# Side-chain swaps in a minibinder against a TetR-type protein

A tyrosine, flanked by small and aliphatic residues and ringed by charged ones, marked the largely helical site on the target, an HTH tetR-type domain-containing protein. All structures and binding outcomes here were computed predictions, and none was confirmed by experiment.

Target sequence: MSSPRKRRHPEETKALILDAAEELLIAAGPRAIEVRAVADRVGITDAGVNHHFGSREGLLDALLRHSSDRVRAAVEDATQDWLRAGAQIPQLVDRIAAVYAAGYGELAMALHGAGWRDHSGGILEPVVDALHAARRKAGGRRPAREDTRLAVAALHQALATEPVYGADFRRTAGIKEPDASHRRQLRWWTQTLSTVLDLEPPATGA

Starting 78-residue binder: MASSLELYYRLLFRAPRFIRRRIAAGEGGGPMEEEVEWLVRELAEKVASSPEYPEYLRILETPEMRRGLEREVRRFSR

Here is the predicted structure of the unmutated complex.
Amino acid sequence: MSSPRKRRHPEETKALILDAAEELLIAAGPRAIEVRAVADRVGITDAGVNHHFGSREGLLDALLRHSSDRVRAAVEDATQDWLRAGAQIPQLVDRIAAVYAAGYGELAMALHGAGWRDHSGGILEPVVDALHAARRKAGGRRPAREDTRLAVAALHQALATEPVYGADFRRTAGIKEPDASHRRQLRWWTQTLSTVLDLEPPATGA
Amino acid sequence: MASSLELYYRLLFRAPRFIRRRIAAGEGGGPMEEEVEWLVRELAEKVASSPEYPEYLRILETPEMRRGLEREVRRFSR
Repeated sequence: MSSPRKRRHPEETKALILDAAEELLIAAGPRAIEVRAVADRVGITDAGVNHHFGSREGLLDALLRHSSDRVRAAVEDATQDWLRAGAQIPQLVDRIAAVYAAGYGELAMALHGAGWRDHSGGILEPVVDALHAARRKAGGRRPAREDTRLAVAALHQALATEPVYGADFRRTAGIKEPDASHRRQLRWWTQTLSTVLDLEPPATGA
Repeated sequence: MASSLELYYRLLFRAPRFIRRRIAAGEGGGPMEEEVEWLVRELAEKVASSPEYPEYLRILETPEMRRGLEREVRRFSR
């Protein structure tokens, strides 16, 4: 009954179609992205979808851009919020983990499975910049920027895949409490990243 | 139960579709405070388990999270 015929602006209709296609991508993978299936989900005709996107290929291309932009924006917004909050490692781990746990991890994996590859690069450069600046301020030896980049990359990979694969991988290592082990894994990352970057805070009295 | 931060990002993940549907139905466009409160209540009712529902409502009381929701409403309400 909800008919897109009440909408007058073409960009509004395109966005509603892409929202529906994204839900289908996450739920059923890229092969489920058919013009009919998306049209049914929005409540419009196949012709309505094709009017906006031309073909299944046009729809898929637009979906990949639409959804990858959403993942990028979420990570960028979370990074900016993190910087404003003081750029501390425990909050970095918790915030990025929360982004991906909220649905962006499943979306990112579905995009990768659909063939999308990020050619823009650099979404975590502000994180590298902040952590590397903190390393330089901590004094001592001159820290290698490449080590900061690798640590951030490793953390990002771990947190981005955690919602889909984390519990299973921990189980293969003998850890059998899937929900409780998630929190222990995040604490382990906080400790590990701090140690590798030589940024451990003073002991909290533990 | 998910952390308050995870619940906030769950709202952000789903917010654009809810905002767009509200506008497409001829609703929306009210004062920012009312739009943000609507968004949180609608999303919490549709996606939250019973134990998490009060925690979603506490997002309205968290300045950073409220500002993030205002950003989403602004971004997708034109």

The binder's helix 1 laid Leu5, Tyr9 and Phe13 along the target, with Phe13 against that tyrosine, Tyr104. Farther along, binder Arg17, Arg20 and Arg21 faced the target's acidic Asp19 and Glu23, while helix 4 formed salt bridges to target Asp77, Asp81 and Arg95. Each candidate was compared with the reference, the best design up to that point.

## The C-terminus and the aromatic contact

Swapping binder Arg78 to Leu left predicted binding about unchanged. Neither side chain made a lasting target contact from this terminal position. Binder Tyr9 lost its packing against target Arg95 at no evident cost, and the starting design remained the reference.

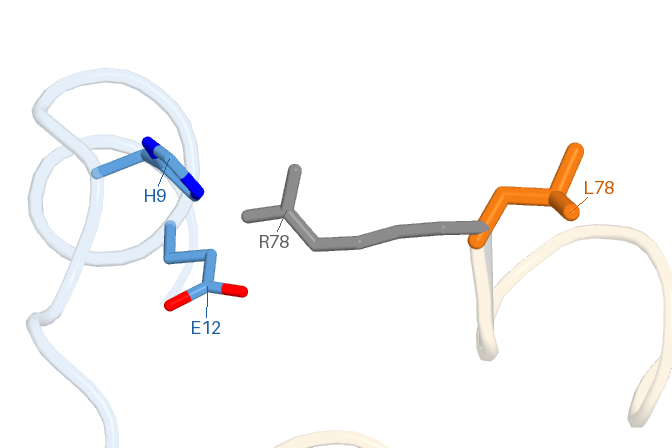
Binder Arg78 (gray) to Leu (orange) is shown with target His9 and Glu12 (blue). Throughout, dashed lines are the polar contacts of just the one model drawn; the text follows the consensus of the predictions, so the two can differ.

With binder Phe13 changed to Ser, the interface was predicted to bind far worse. The ring had nestled among target Ile26, Arg70, Gly103, Tyr104 and Leu107. Serine kept the backbone hydrogen bond to Arg70 but packed only against Tyr104, and binder Tyr9 again lost its packing on target Arg95. A small polar side chain probably left this largely nonpolar patch unfilled. Phe13 was retained.

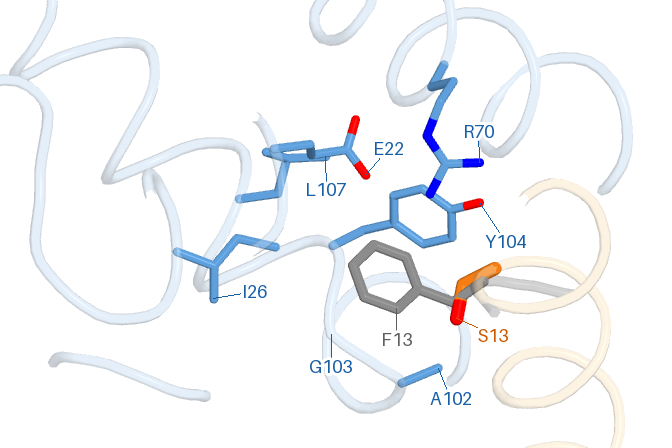
Binder Phe13 to Ser is shown among target Ile26, Arg70, Gly103, Tyr104 and Leu107.

The Phe76 to Asn candidate was modelled as a stronger binder than the reference, and replaced it. Neither residue at this helix 4 position steadily touched the target, and the only contact change was that binder Arg20 stopped packing against target Asp19. The contacts did not explain the gain.

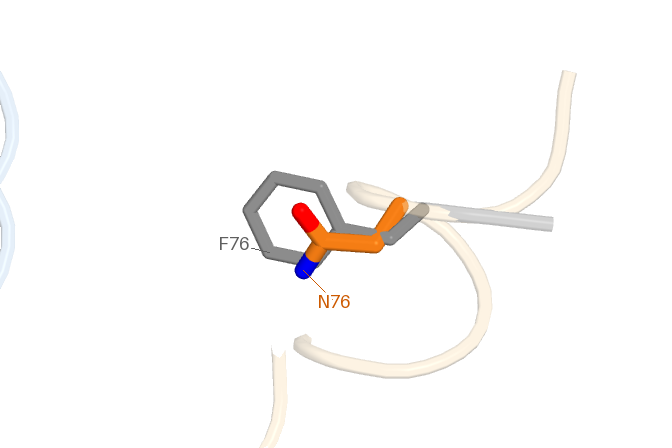
Binder Phe76 to Asn is shown, with no target residue near enough to draw.

## The acidic flank and the scaffold

With binder Ile23 swapped to Leu, the predicted hold on the target stayed about the same. The two isomers differ only in branching, and neither engaged the target consistently from this spot late in helix 1. The swap was not kept.

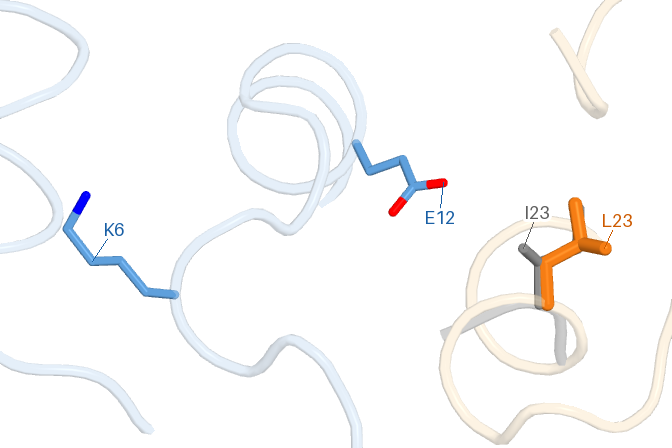
Binder Ile23 to Leu is shown near target Lys6 and Glu12.

For binder Ile23 to Met, the prediction was no appreciable change in affinity. The longer, more flexible side chain found no stable partner on the target either, and isoleucine stayed.

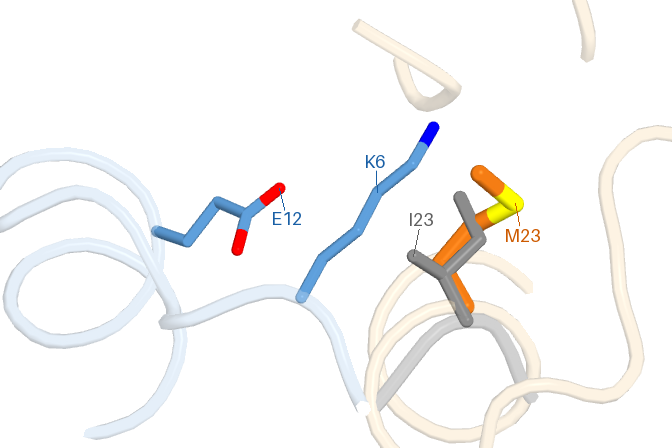
Binder Ile23 to Met is shown near target Lys6 and Glu12.

Together, Arg20 to His and Glu52 to Asp made for a better predicted binder. On helix 1, Arg20 had rested on target Ala15 and formed a salt bridge with target Asp19. Histidine packed against both and hydrogen-bonded to Asp19, while binder Ile23 gained contact with target Glu12. Binder position 52, in a loop, had no steady target contact in either form. The compact, polar ring may have fitted this surface more closely than arginine, but neither swap was tested alone, so neither could be credited. Both entered the reference.

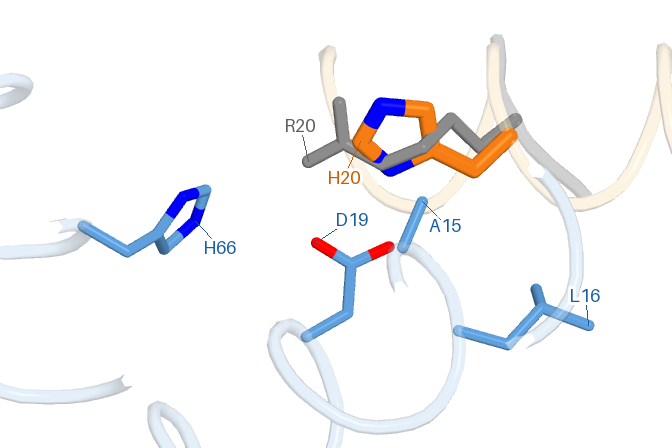
Binder Arg20 to His is shown with target Ala15, Leu16, Asp19 and His66.

For the Lys46 to Glu candidate, the computed interface bound better, and the swap was carried forward. This residue on binder helix 2 had no steady target contact before or after, but helix 1 contacts shifted. Binder Glu6 gained packing on target Ala98 and Ala101, and binder Leu5 left target Asp94. Binder Phe13 gained packing on target Arg70 while losing Ala102 and Leu107. The charge reversal presumably acted indirectly, perhaps through the seating of helix 1.

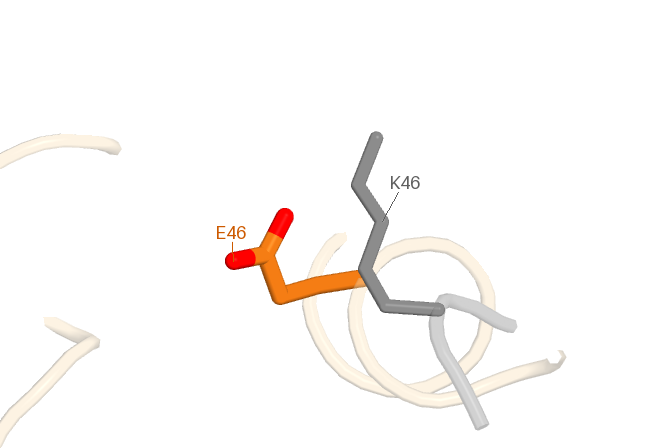
Binder Lys46 to Glu is shown, with no target residue within drawing range.

## The two ends of helix 1

The Met1 to Gly candidate was predicted to be neither stronger nor weaker than the reference. The binder's terminal methionine had only grazed target Asp179, and glycine only grazed target Arg183, so there was apparently little to lose. Met1 stayed.

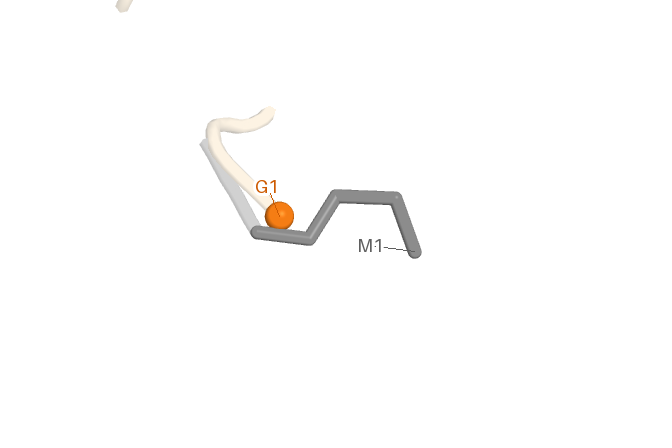
Binder Met1 to Gly is shown, with no target residue close enough to include.

When binder Ala24 was changed to Tyr, the modelled grip on the target held level. Alanine had touched target Leu16. Tyrosine kept that contact, added target Arg8, Glu12 and Thr13, and made a backbone hydrogen bond with Arg8. The wider footprint brought no clear benefit, possibly because contacts at an exposed rim contribute little, and the swap was set aside.

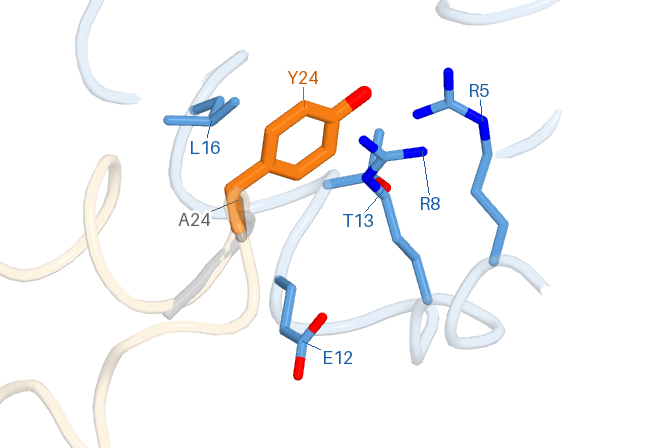
Binder Ala24 to Tyr is shown with target Arg8, Glu12, Thr13 and Leu16.

Binder Ala25 to Arg gave essentially no change in predicted affinity. Neither the methyl group nor the long cationic side chain held a target contact, and the reference kept alanine.

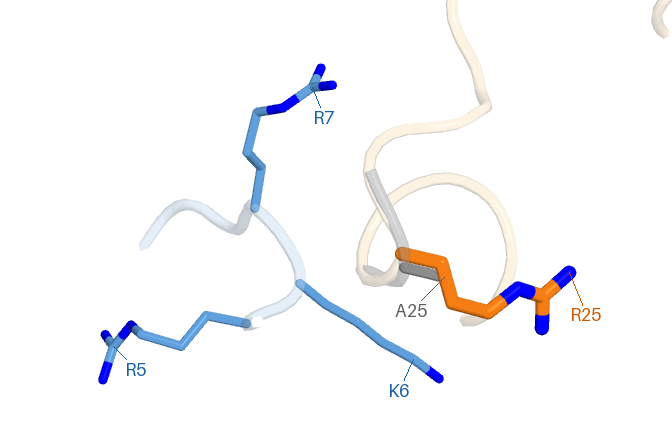
Binder Ala25 to Arg is shown near target Arg5, Lys6 and Arg7.

Swapping Glu6 to Leu made for a worse predicted binder. The binder's glutamate had lain against target Ala98 and Ala101, whereas leucine lay against Ala101 and Ala102. Binder Phe13 lost its packing on target Arg70 but gained target Leu107 and a backbone hydrogen bond to target Tyr104, and binder Leu5 regained target Asp94. Farther away, binder Ala24 and Arg75 parted from target Leu16 and Ala73, respectively. Although leucine ordinarily suits an alanine-rich surface, its branched bulk may have nudged the whole binder out of position. Glu6 was kept.

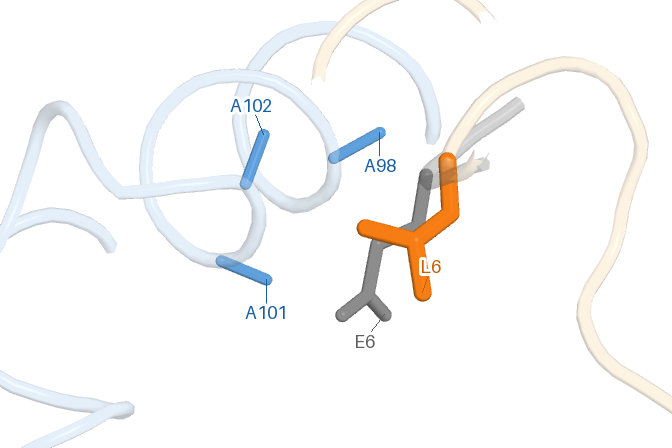
Binder Glu6 to Leu is shown against target Ala98, Ala101 and Ala102.

With binder Leu5 to Met and Ile23 to Glu combined, the modelled interface bound about as before. Methionine reproduced leucine's packing on target Arg95 and Ala98. At binder position 23, packing against target Glu12 gave way to two negative charges in close proximity, while binder Arg78 gained a salt bridge to Glu12 and contact with target His9. Repulsion and attraction may have offset each other. Neither swap was adopted.

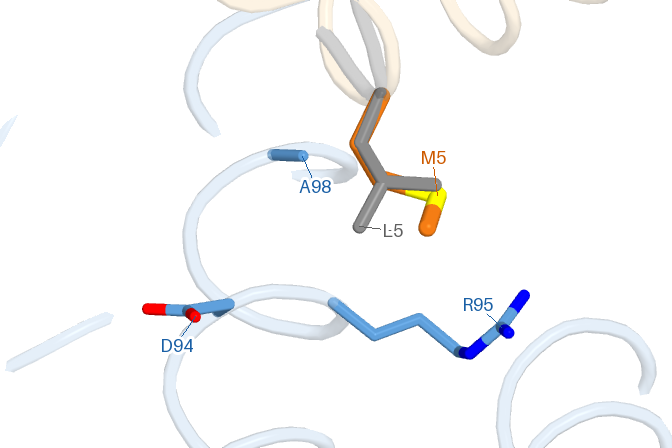
Binder Leu5 to Met is shown with target Asp94, Arg95 and Ala98.

## The middle of helix 1

Built from the reference, the Arg17 to His candidate was about its equal in predicted strength. Binder Arg17 had packed against target Asp19 and formed a salt bridge with target Glu23. Histidine touched both and hydrogen-bonded to Glu23, which also gained a salt bridge from binder Arg14. That neighbour may have made up for the lost charge. The reference was unchanged.

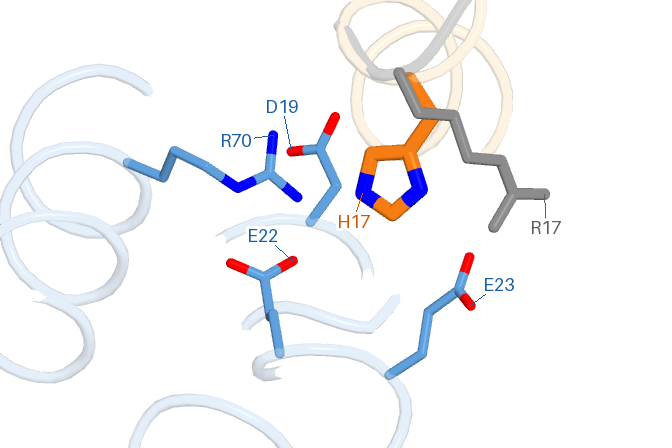
Binder Arg17 to His is shown with target Asp19, Glu22, Glu23 and Arg70.

With binder Arg10 swapped to Lys, the expected hold on the target was much the same. Both long, basic side chains leaned on target Ala102, which suggested that arginine's guanidinium group was dispensable here. Binder Leu5 picked up contact with target Asp94, and the swap was not carried forward.

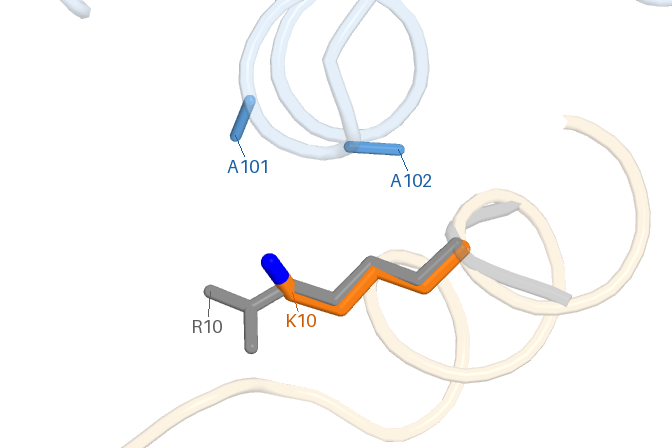
Binder Arg10 to Lys is shown beside target Ala101 and Ala102.

For binder Arg17 to Lys, the computed affinity hardly moved. Lysine preserved the salt bridge to target Glu23 but not the packing on target Asp19, and binder Glu6 lost contact with target Ala98. Arginine, histidine and lysine each gave Glu23 a polar partner, which may explain their similar results. Arg17 remained.

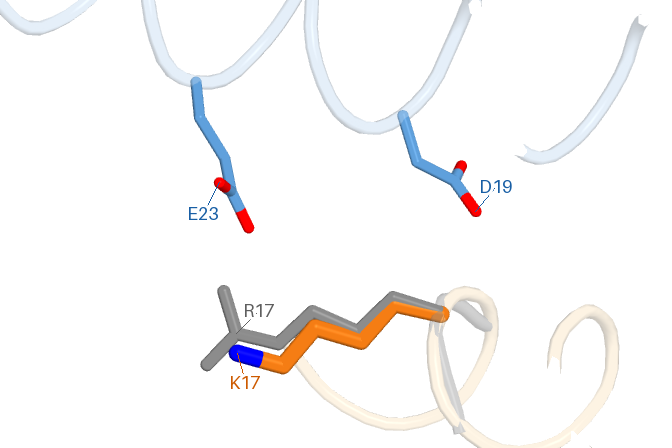
Binder Arg17 to Lys is shown with target Asp19 and Glu23.

Pairing Tyr9 to Phe with Phe13 to Glu made for a far worse predicted binder. In the reference, binder Tyr9 had packed among target Ala78, Arg95, Ala98 and Val99 and hydrogen-bonded to Arg95, while binder Phe13 had covered target Ile26, Arg70, Gly103 and Tyr104. The candidate could not be placed reliably on the target, so its contacts were unknown. Putting a carboxylate on a largely nonpolar patch was a plausible cause, in line with the serine result, but loss of the tyrosine hydroxyl could also have contributed. Both swaps were rejected.

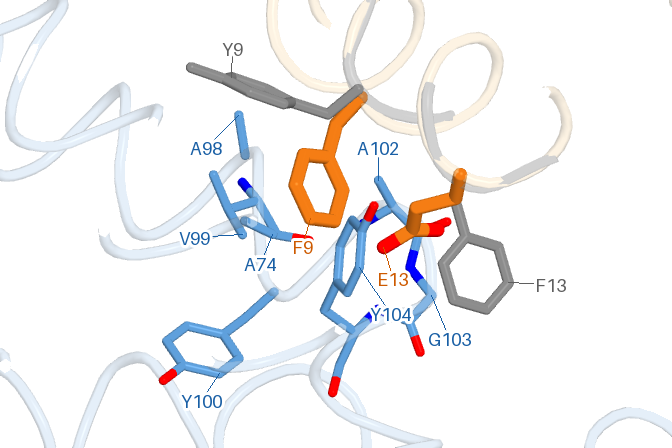
Binder Tyr9 to Phe and Phe13 to Glu are laid onto the earlier design's pose, near target Ala98, Val99, Gly103 and Tyr104.

## The interface as a whole

The best design carried Arg20 to His, Lys46 to Glu, Glu52 to Asp and Phe76 to Asn. It was predicted to bind far better than the starting design, and its interface was modelled with confidence.

Final sequence: MASSLELYYRLLFRAPRFIHRRIAAGEGGGPMEEEVEWLVRELAEEVASSPDYPEYLRILETPEMRRGLEREVRRNSR

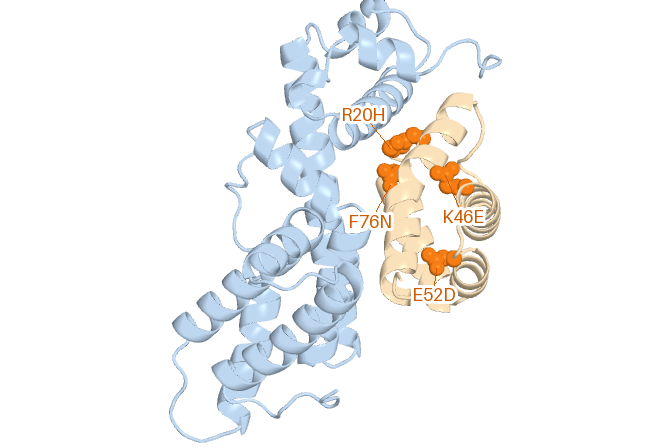
The final complex is shown with the target pale blue, the binder pale orange and the side chains that differ from the start as orange spheres.

The predictions favored an interface carried by binder helix 1, with a large nonpolar ring at position 13 against target Ile26, Arg70, Gly103 and Tyr104. Binder Tyr9 covered the patch around target Arg95 and Val99, although it was never varied alone. Nearby on the binder, glutamate was preferred to leucine at position 6, arginine or lysine served at 10, and leucine and methionine made the same contacts at 5.

Along the acidic flank, the favored designs offered target Glu23 a basic or hydrogen-bonding side chain from binder position 17, and target Asp19 a histidine from position 20, which arrived together with binder Asp52. Binder Arg71 and Arg75, both untested, paired with target Asp81 and Asp77. Away from the target, binder Glu46 and Asn76 were favored for reasons that remained unclear, whereas extra rim contacts from position 24 brought no clear gain. Above all, the predictions argued against replacing the binder's Phe13 with a small polar residue, and probably with an acidic one.